User: The target is a DUF1858 domain-containing protein from Bacilli: MDNVIDFTVPVFKVLEKFPEIKPLLVKAGFKPLTDPKMLNSVGRLVSLNQGAKKINVKPNDLAKQLEWNGYEVKGVTEA

The starting antibody Fv is: VH: QVQLVQSGAEVKKPGASVKVSCKAFGYTFTSYNMHWVRQAPGQGLEWVGWIRPKNGKANYAQKFQGRVTMTRDTSISTAYMELSRLRSDDTAVYYCARSKRRFQTLDIWGQGTMVTVSS VL: DIQMTQSPSSVSASVGDRVTIACRASESTGGFLNWYQQRPGKAPQLLIYAASNLHSGVPSRFSGSGSGTDFTLTINSLQPEDFATYYCQQNFIVPRTFGGGTKLEIK

Predicted structure:
């Protein structure tokens, strides 16, 4: 399995593939992910790009944190 | 056989630089990250930084920022760590270690390179 | 940075003993805590990853537990080859940081 995180797919699908990054996302400001109900509802509708904007986190800053932890990223919408 | 083979021991004076090499065998060099960890005599382990061989991006512990440079040559599956402005407290064994693709664990370590800094 | 504190710094034990080694993080590691074994004169070797998972080839007498900030390495029925120094390491955020080590000595 490759370690590429796609910022364009729903957060739920990202965490299905990479459950270990959930604590990293929570530390970055994605606190709603600590609630399974939010993950199963909102997490199925929004991408990391969209979710980051909702919590006032630049998608590029989140991408850098993931890259610093050894992941590759794709589909990041901020320039 | 997956292994990392490091360059030989170095003796340096304070103020000099040292460049340690780490050649990878038995796996796809660009598919894993490479970390550098040092151990002063009789002391514990200290993370220096890491490089992604695929694109050459590196990250360093704040303590070493400005003095360490990590590079690689993918054509010969080799990673390098250069430490400049050496001081006596840089005397240590320097290890390269590969991080696993997922979970980023240090699963294969080189044999270590002793760097001695003495005046 | 996440600082890692190990205790004890050393322990004397006999073959057959059960030993526990503690590791505490200054903040949550998200469960991403590794254990390494280092025999004298050798490079460290991965023992346990993600708090409780044994690396390939590691004997079942080794186990890891804990979450958040508090972690334990347990060695059941010590063998002669287990006398070494053990390090915990968080791999949750960069920079990666190690505990100070625990030297396990034969009594």
């Amino acid at each position: 399995m490759d370690n590429v995180i796609d910022f364009t797919v729903p957060v739920f699908k990202v965490l299905e593939k990479f459950p270990e990054i959930k604590p990293l996302l929570v530390k970055a400001g994605f606190k709603p992910l600590t609630d399974p109900k939010m993950l199963n509802s909102v997490g199925r509708l929004v991408s990391l790009n969209q979710g980051a904007k909702k919590i006032n986190v630049k998608p590029n800053d989140l991408a850098k944190q993931l890259e610093w932890n050894g992941y590759e990223v794709k589909g990041v919408t901020e320039a | 056989q997956v292994q990392l083979v490091q360059s030989g021991a170095e003796v340096k004076k304070p103020g000099a630089s040292v460049k340690v090499s780490c050649k990878a065998f038995g796996y796809t060099f660009t598919s894993y990250n490479m970390h550098w960890v040092r151990q002063a005599p009789g002391q514990g382990l200290e993370w220096v930084g890491w490089i992604r061989p695929k694109n050459g991006k590196a990250n360093y512990a704040q303590k070493f920022q400005g003095r360490v440079t990590m590079t690689r040559d993918t054509s010969i599956s080799t990673a390098y760590m250069e430490l400049s402005r050496l001081r006596s407290d840089d005397t240590a064994v320097y290890y390269c270690a590969r991080s696993k693709r997922r979970f980023q664990t240090l699963d294969i370590w080189g044999q270590g390179t002793m760097v001695t800094v003495s005046s | 940075d996440i600082q890692m504190t190990q205790s004890p710094s050393s322990v004397s034990a006999s073959v057959g003993d059960r030993v526990t080694i503690a590791c505490r993080a200054s903040e949550s590691t998200g469960g991403f805590l590794n254990w390494y074994q280092q025999r004298p004169g050798k490079a460290p070797q991965l023992l346990i990853y993600a708090a409780s998972n044994l690396h390939s080839g590691v004997p079942s007498r080794f186990s890891g537990s804990g979450s958040g900030t508090d972690f334990t390495l347990t060695i059941n029925s010590l063998q002669p080859e287990d006398f070494a120094t053990y390090y915990c390491q968080q791999n949750f955020i960069v920079p990666r940081t190690f505990g100070g080590g625990t030297k396990l000595e034969i009594k």

Where do they meet?

Reply: The site joins two stretches of the target, Lys17 to Lys27 and Gln65 to Glu72, with help from its N-terminus. Numbering runs sequentially along each chain. All structures and binding effects here are computed, not measured.

User: What happens with heavy W50L and R102W together?

Reply: Heavy Trp50 rests against target Trp68 and Gly70. Heavy Arg102 forms a salt bridge with target Glu20, touches Phe18 and hydrogen-bonds to the Lys17 backbone. The pair is expected to hurt badly. No reliable pose emerges, so neither substitution can be singled out.

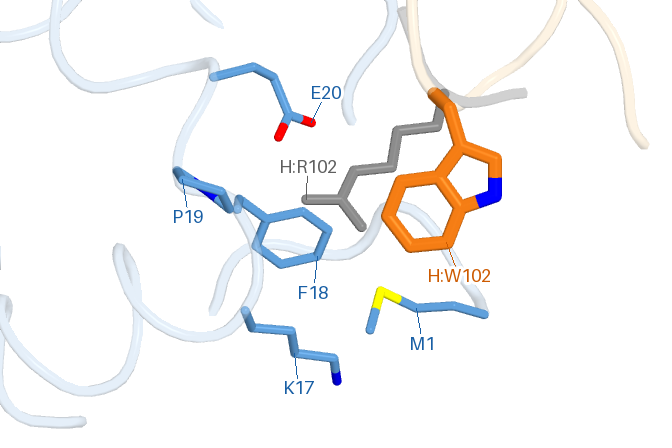
Heavy R102W is laid onto the parent's pose, old side chain gray and new orange, with target Met1 and Lys17 to Glu20 in blue. Each close-up shows one of several predicted models, with close polar atoms joined by dashes; some don't hold up in repeat predictions, and the text doesn't count them.

User: And heavy R102Y alone?

Reply: Replacing that same arginine, with its links to target Lys17, Phe18 and Glu20, is expected to hurt. The pose is uncertain, but tyrosine lacks the positive charge that probably suits Glu20.

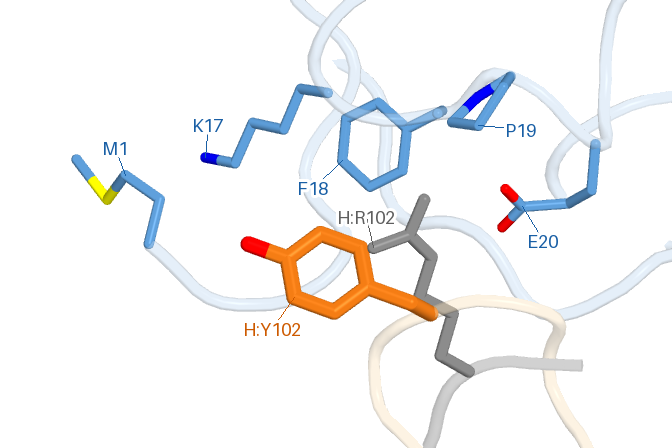
Heavy R102Y is shown with target Met1 and Lys17 to Glu20.

User: What about light F32T with F92Y?

Reply: Light Phe32 lies against target Glu20, and light Phe92 covers target Pro23, Leu24 and Lys27. This variant is expected to hurt severely. It cannot be placed reliably; losing one ring or making the other more polar might be responsible.

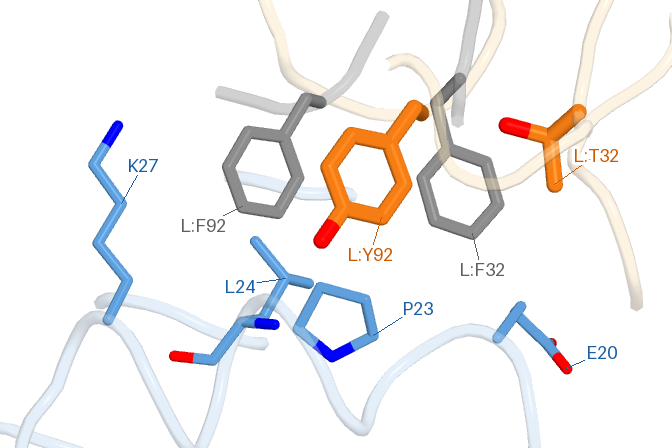
Light F32T and F92Y appear beside target Glu20, Pro23, Leu24 and Lys27.

User: How do heavy R101I and R102D fare?

Reply: Heavy Arg101 pairs with target Asp2 and bonds to the Met1 backbone, while heavy Arg102 pairs with target Glu20. Changing both is expected to hurt greatly. There is no dependable pose, though removing two positive charges and adding a negative one plausibly suits this acidic patch poorly.

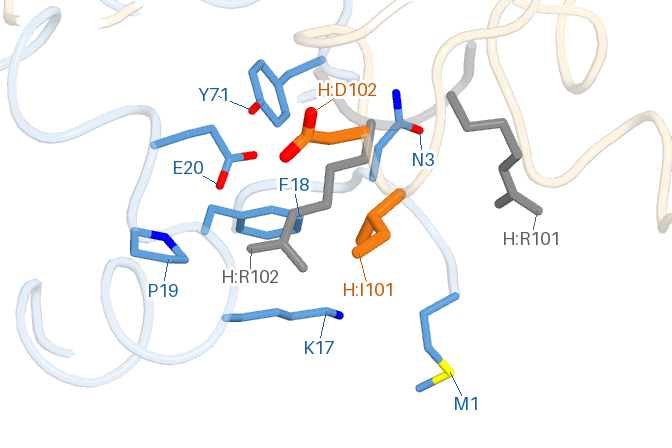
Heavy R101I and R102D are drawn with target Met1, Asn3, Lys17 to Glu20 and Tyr71.

User: What does light R96Y do?

Reply: Light Arg96 hydrogen-bonds to target Asn69. Tyrosine is expected to help, and this variant becomes the parent, the design on which further substitutions are made and judged. The bond to Asn69 persists, so the contacts do not explain the gain.

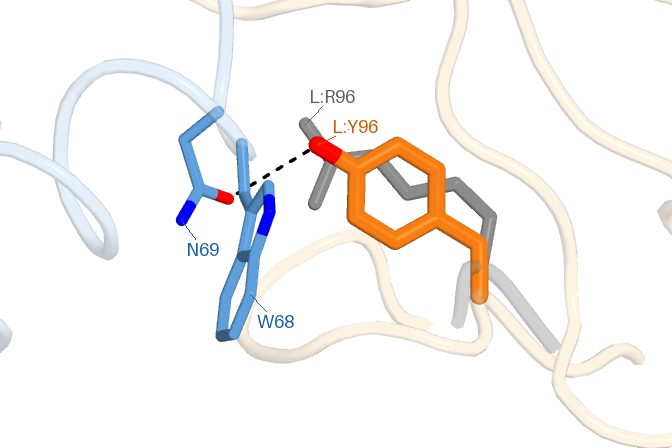
Light R96Y is shown beside target Trp68 and Asn69.

User: And heavy R101I by itself?

Reply: In this parent, heavy Arg101 forms salt bridges with target Asp2 and Glu72 and touches Asn3. The substitution is expected to make little difference, so the parent stays. Isoleucine contacts target Asn3 and Tyr71, while the light chain gains some contacts and loses others. The charge at heavy 101 seems dispensable, which casts suspicion on R102D in the earlier pair.

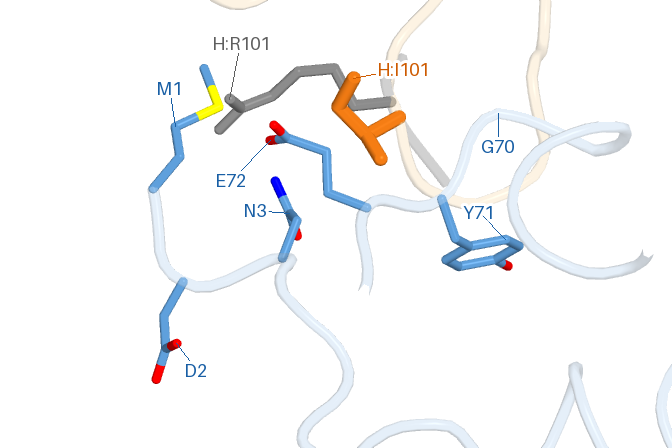
Heavy R101I appears with target Met1 to Asn3 and Gly70 to Glu72.

User: What about heavy F103L plus Q104N?

Reply: Heavy Phe103 leans on target Glu20, and heavy Gln104 on target Asn69 and Gly70. Together the substitutions are expected to hurt. Leucine still meets Glu20, and asparagine touches Asn69 and bonds to the target Trp68 backbone. However, heavy Trp50 loses its bond to that backbone, and light Tyr96 its bond to Asn69. The smaller side chains may shift how the loop sits.

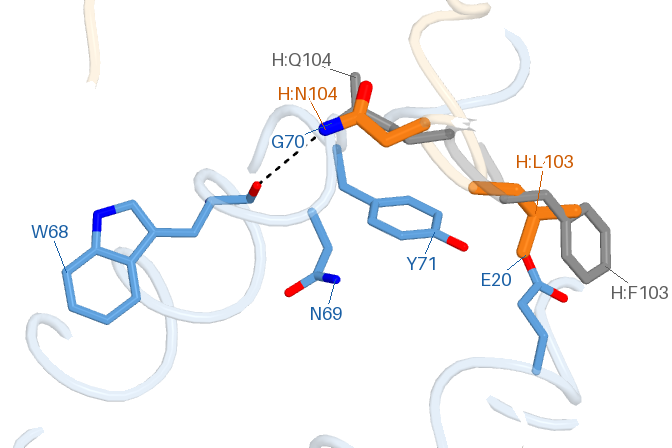
Heavy F103L and Q104N are shown with target Glu20 and Trp68 to Tyr71.

User: How does light V94I compare?

Reply: Light Val94 sits against target Trp68. Isoleucine is expected to help and joins the parent. It meets the same ring, perhaps covering it more fully with its extra carbon. Light Phe32 also reaches target Leu24, and the light Asn91 backbone replaces light Tyr96 as a partner for target Asn69.

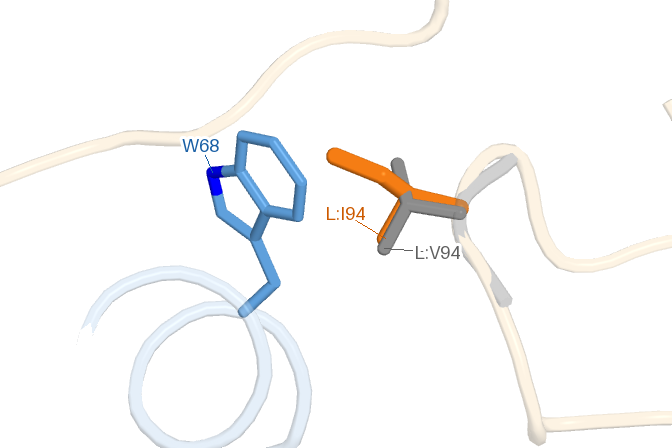
Light V94I is drawn beside target Trp68.

User: What happens with heavy R102S?

Reply: Heavy Arg102 now touches target Phe18 and Tyr71, besides bonding to Lys17 and Glu20. Serine is expected to hurt a great deal. It only grazes target Asn3, Glu20 and Tyr71. Since bulky tyrosine also falls short, the position probably needs both reach and positive charge.

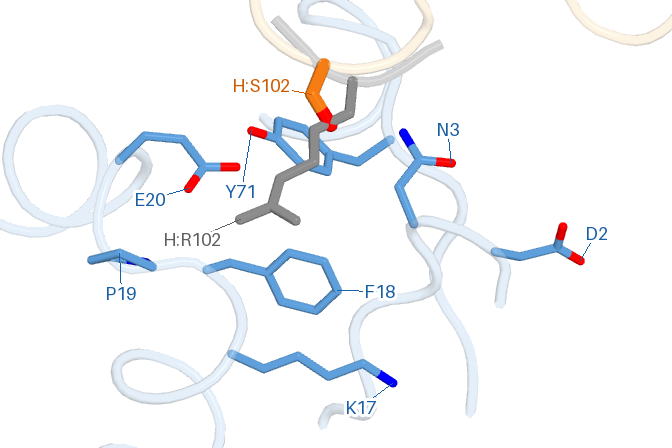
Heavy R102S appears with target Asp2, Asn3, Lys17 to Glu20 and Tyr71.

User: And light I93L with Y96S?

Reply: Light Ile93 contacts target Lys27, and light Tyr96 now bonds to the target Trp68 backbone. The combination is expected to hurt sharply. Leucine merely brushes target Lys27, Gln65 and Asn69, serine makes no lasting contact, and heavy Trp50 and Arg52 each lose a bond to the target backbone. Serine may leave a gap, but its effect cannot be separated from leucine's.

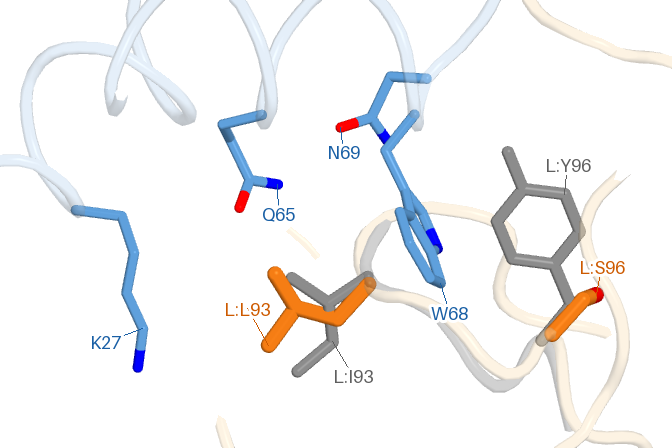
Light I93L and Y96S are shown with target Lys27, Gln65, Trp68 and Asn69.

User: What about heavy Q104N with light I93Q?

Reply: Heavy Gln104 lies on target Asn69 and Gly70, and light Ile93 on target Lys27. This pair is expected to help, and both enter the parent. Asparagine keeps the packing, while glutamine hydrogen-bonds to Lys27, which loses its salt bridge to light Glu27. Heavy Asn33 gains a bond to the target Gly70 backbone and the heavy Phe103 backbone one to target Tyr71, though heavy Trp50 loses its bond to target Trp68. Better polar pairing may underlie the gain, with neither substitution isolated.

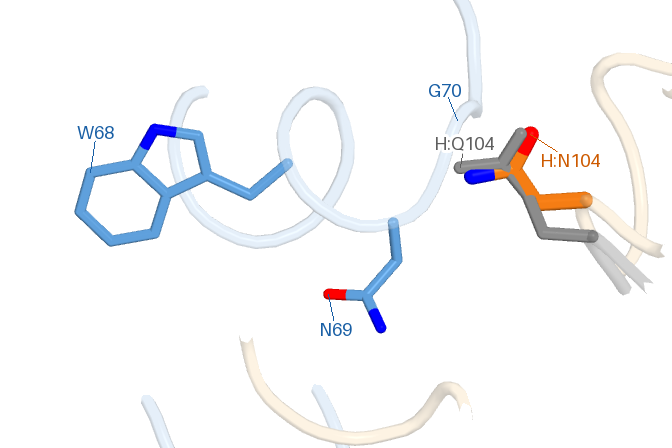
Heavy Q104N is drawn with target Trp68, Asn69 and Gly70.

User: How do heavy S31N and R101P fare?

Reply: Heavy Ser31 has no stable contact, while heavy Arg101 touches target Glu72 and pairs with its charge. The variant is expected to help and becomes the parent. Heavy Asn31 is likewise unengaged, proline rests against Glu72, and heavy Arg52 gains a salt bridge to it. Heavy Arg102 loses packing against target Glu20 but keeps the salt bridge. Proline may stiffen the loop usefully, although Asn31 could also contribute.

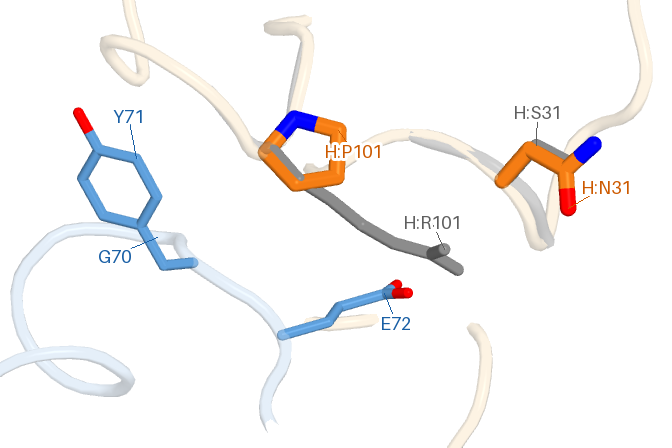
Heavy R101P and S31N appear with target Gly70, Tyr71 and Glu72.

User: What does light F32I do?

Reply: Light Phe32 spans target Glu20 and Leu24. Isoleucine is expected to hurt badly. It holds no steady contact, and heavy-chain contacts with target Gly70, Tyr71 and Glu72 also drop away, despite gains at Asn3 and Lys27. The ring probably supplies reach that shorter, branched side chains lack, consistent with the earlier variant containing F32T.

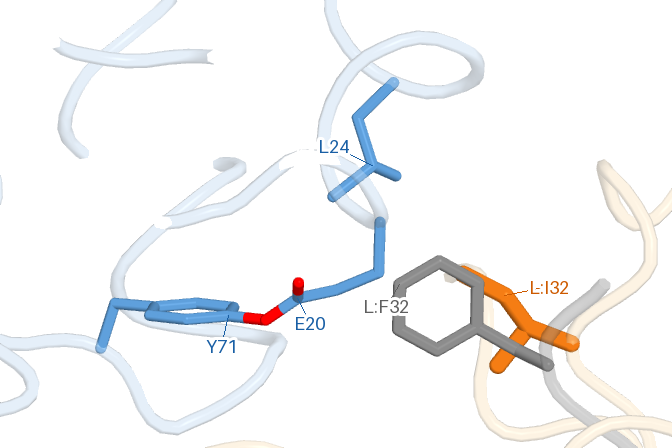
Light F32I is shown with target Glu20, Leu24 and Tyr71.

User: And heavy R52T?

Reply: Heavy Arg52 bonds to the backbones of target Glu67, Gly70 and Tyr71 and forms a salt bridge with Glu72. Its replacement is expected to hurt severely. Threonine makes no consistent contact, and the hydrogen bonds from heavy Asn33 and Phe103 vanish too. Arginine's long side chain, with several hydrogen-bond donors, likely anchors this turn of the target.

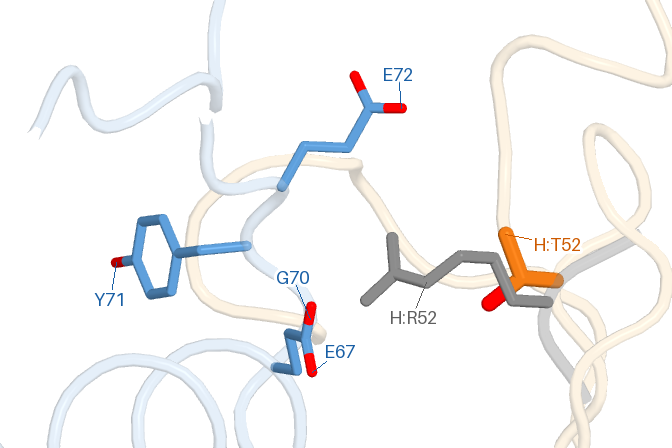
Heavy R52T is drawn with target Glu67, Gly70, Tyr71 and Glu72.

User: What about heavy F103L with light G30A?

Reply: Heavy Phe103 contacts target Glu20 and bonds through its backbone to Tyr71; light Gly30 only skims target Pro23. These substitutions are expected to hurt, leaving the parent unchanged. Leucine keeps the Glu20 contact without the Tyr71 bond, and alanine settles against Pro23 as light Phe92 loses it. Both variants containing F103L fall behind, hinting that the ring matters, but neither tests it alone.

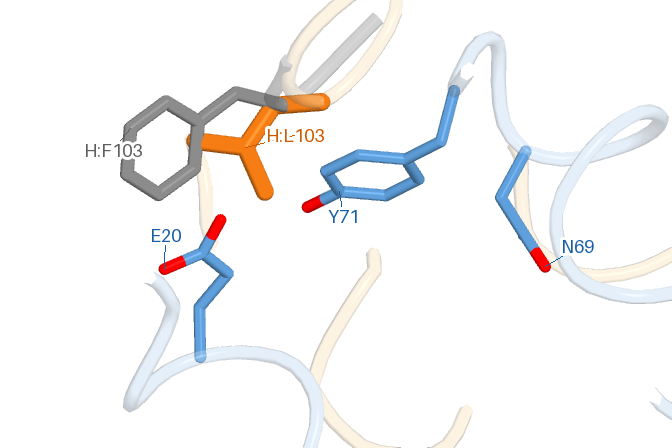
Heavy F103L appears with target Glu20, Asn69 and Tyr71.

User: Which design is best overall?

Reply: The one carrying heavy S31N, R101P and Q104N with light I93Q, V94I and R96Y. Together they are expected to help greatly relative to the start, and the interface is modelled with confidence.

Its sequence is: VH: QVQLVQSGAEVKKPGASVKVSCKAFGYTFTNYNMHWVRQAPGQGLEWVGWIRPKNGKANYAQKFQGRVTMTRDTSISTAYMELSRLRSDDTAVYYCARSKPRFNTLDIWGQGTMVTVSS VL: DIQMTQSPSSVSASVGDRVTIACRASESTGGFLNWYQQRPGKAPQLLIYAASNLHSGVPSRFSGSGSGTDFTLTINSLQPEDFATYYCQQNFQIPYTFGGGTKLEIK

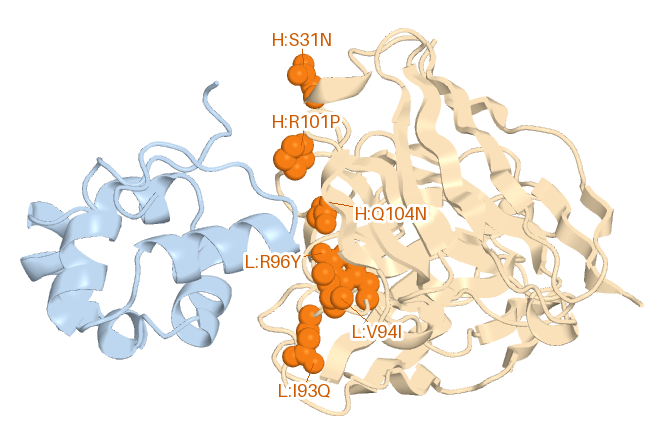
The final complex shows the target in pale blue and the binder in pale orange, with side chains that differ from the start as orange spheres.

User: What does this target want from a binder?

Reply: The predictions favor two long, positive anchors: heavy Arg52 for target Glu72 and the nearby backbone, and heavy Arg102 for target Glu20 and the Lys17 backbone. They also favor an aromatic ring at light 32 across target Glu20 and Leu24, and light Tyr96 and Ile94 near target Trp68.

With evidence only from paired substitutions, they favor keeping aromatic heavy Trp50, heavy Phe103 and light Phe92, with amides at heavy 104 and light 93 for target Asn69 and Lys27. Heavy 101 appears to need no charge and accepts proline. They argue against replacing either anchoring arginine, shrinking light Phe32 and, less certainly, trading the other interface rings for smaller side chains.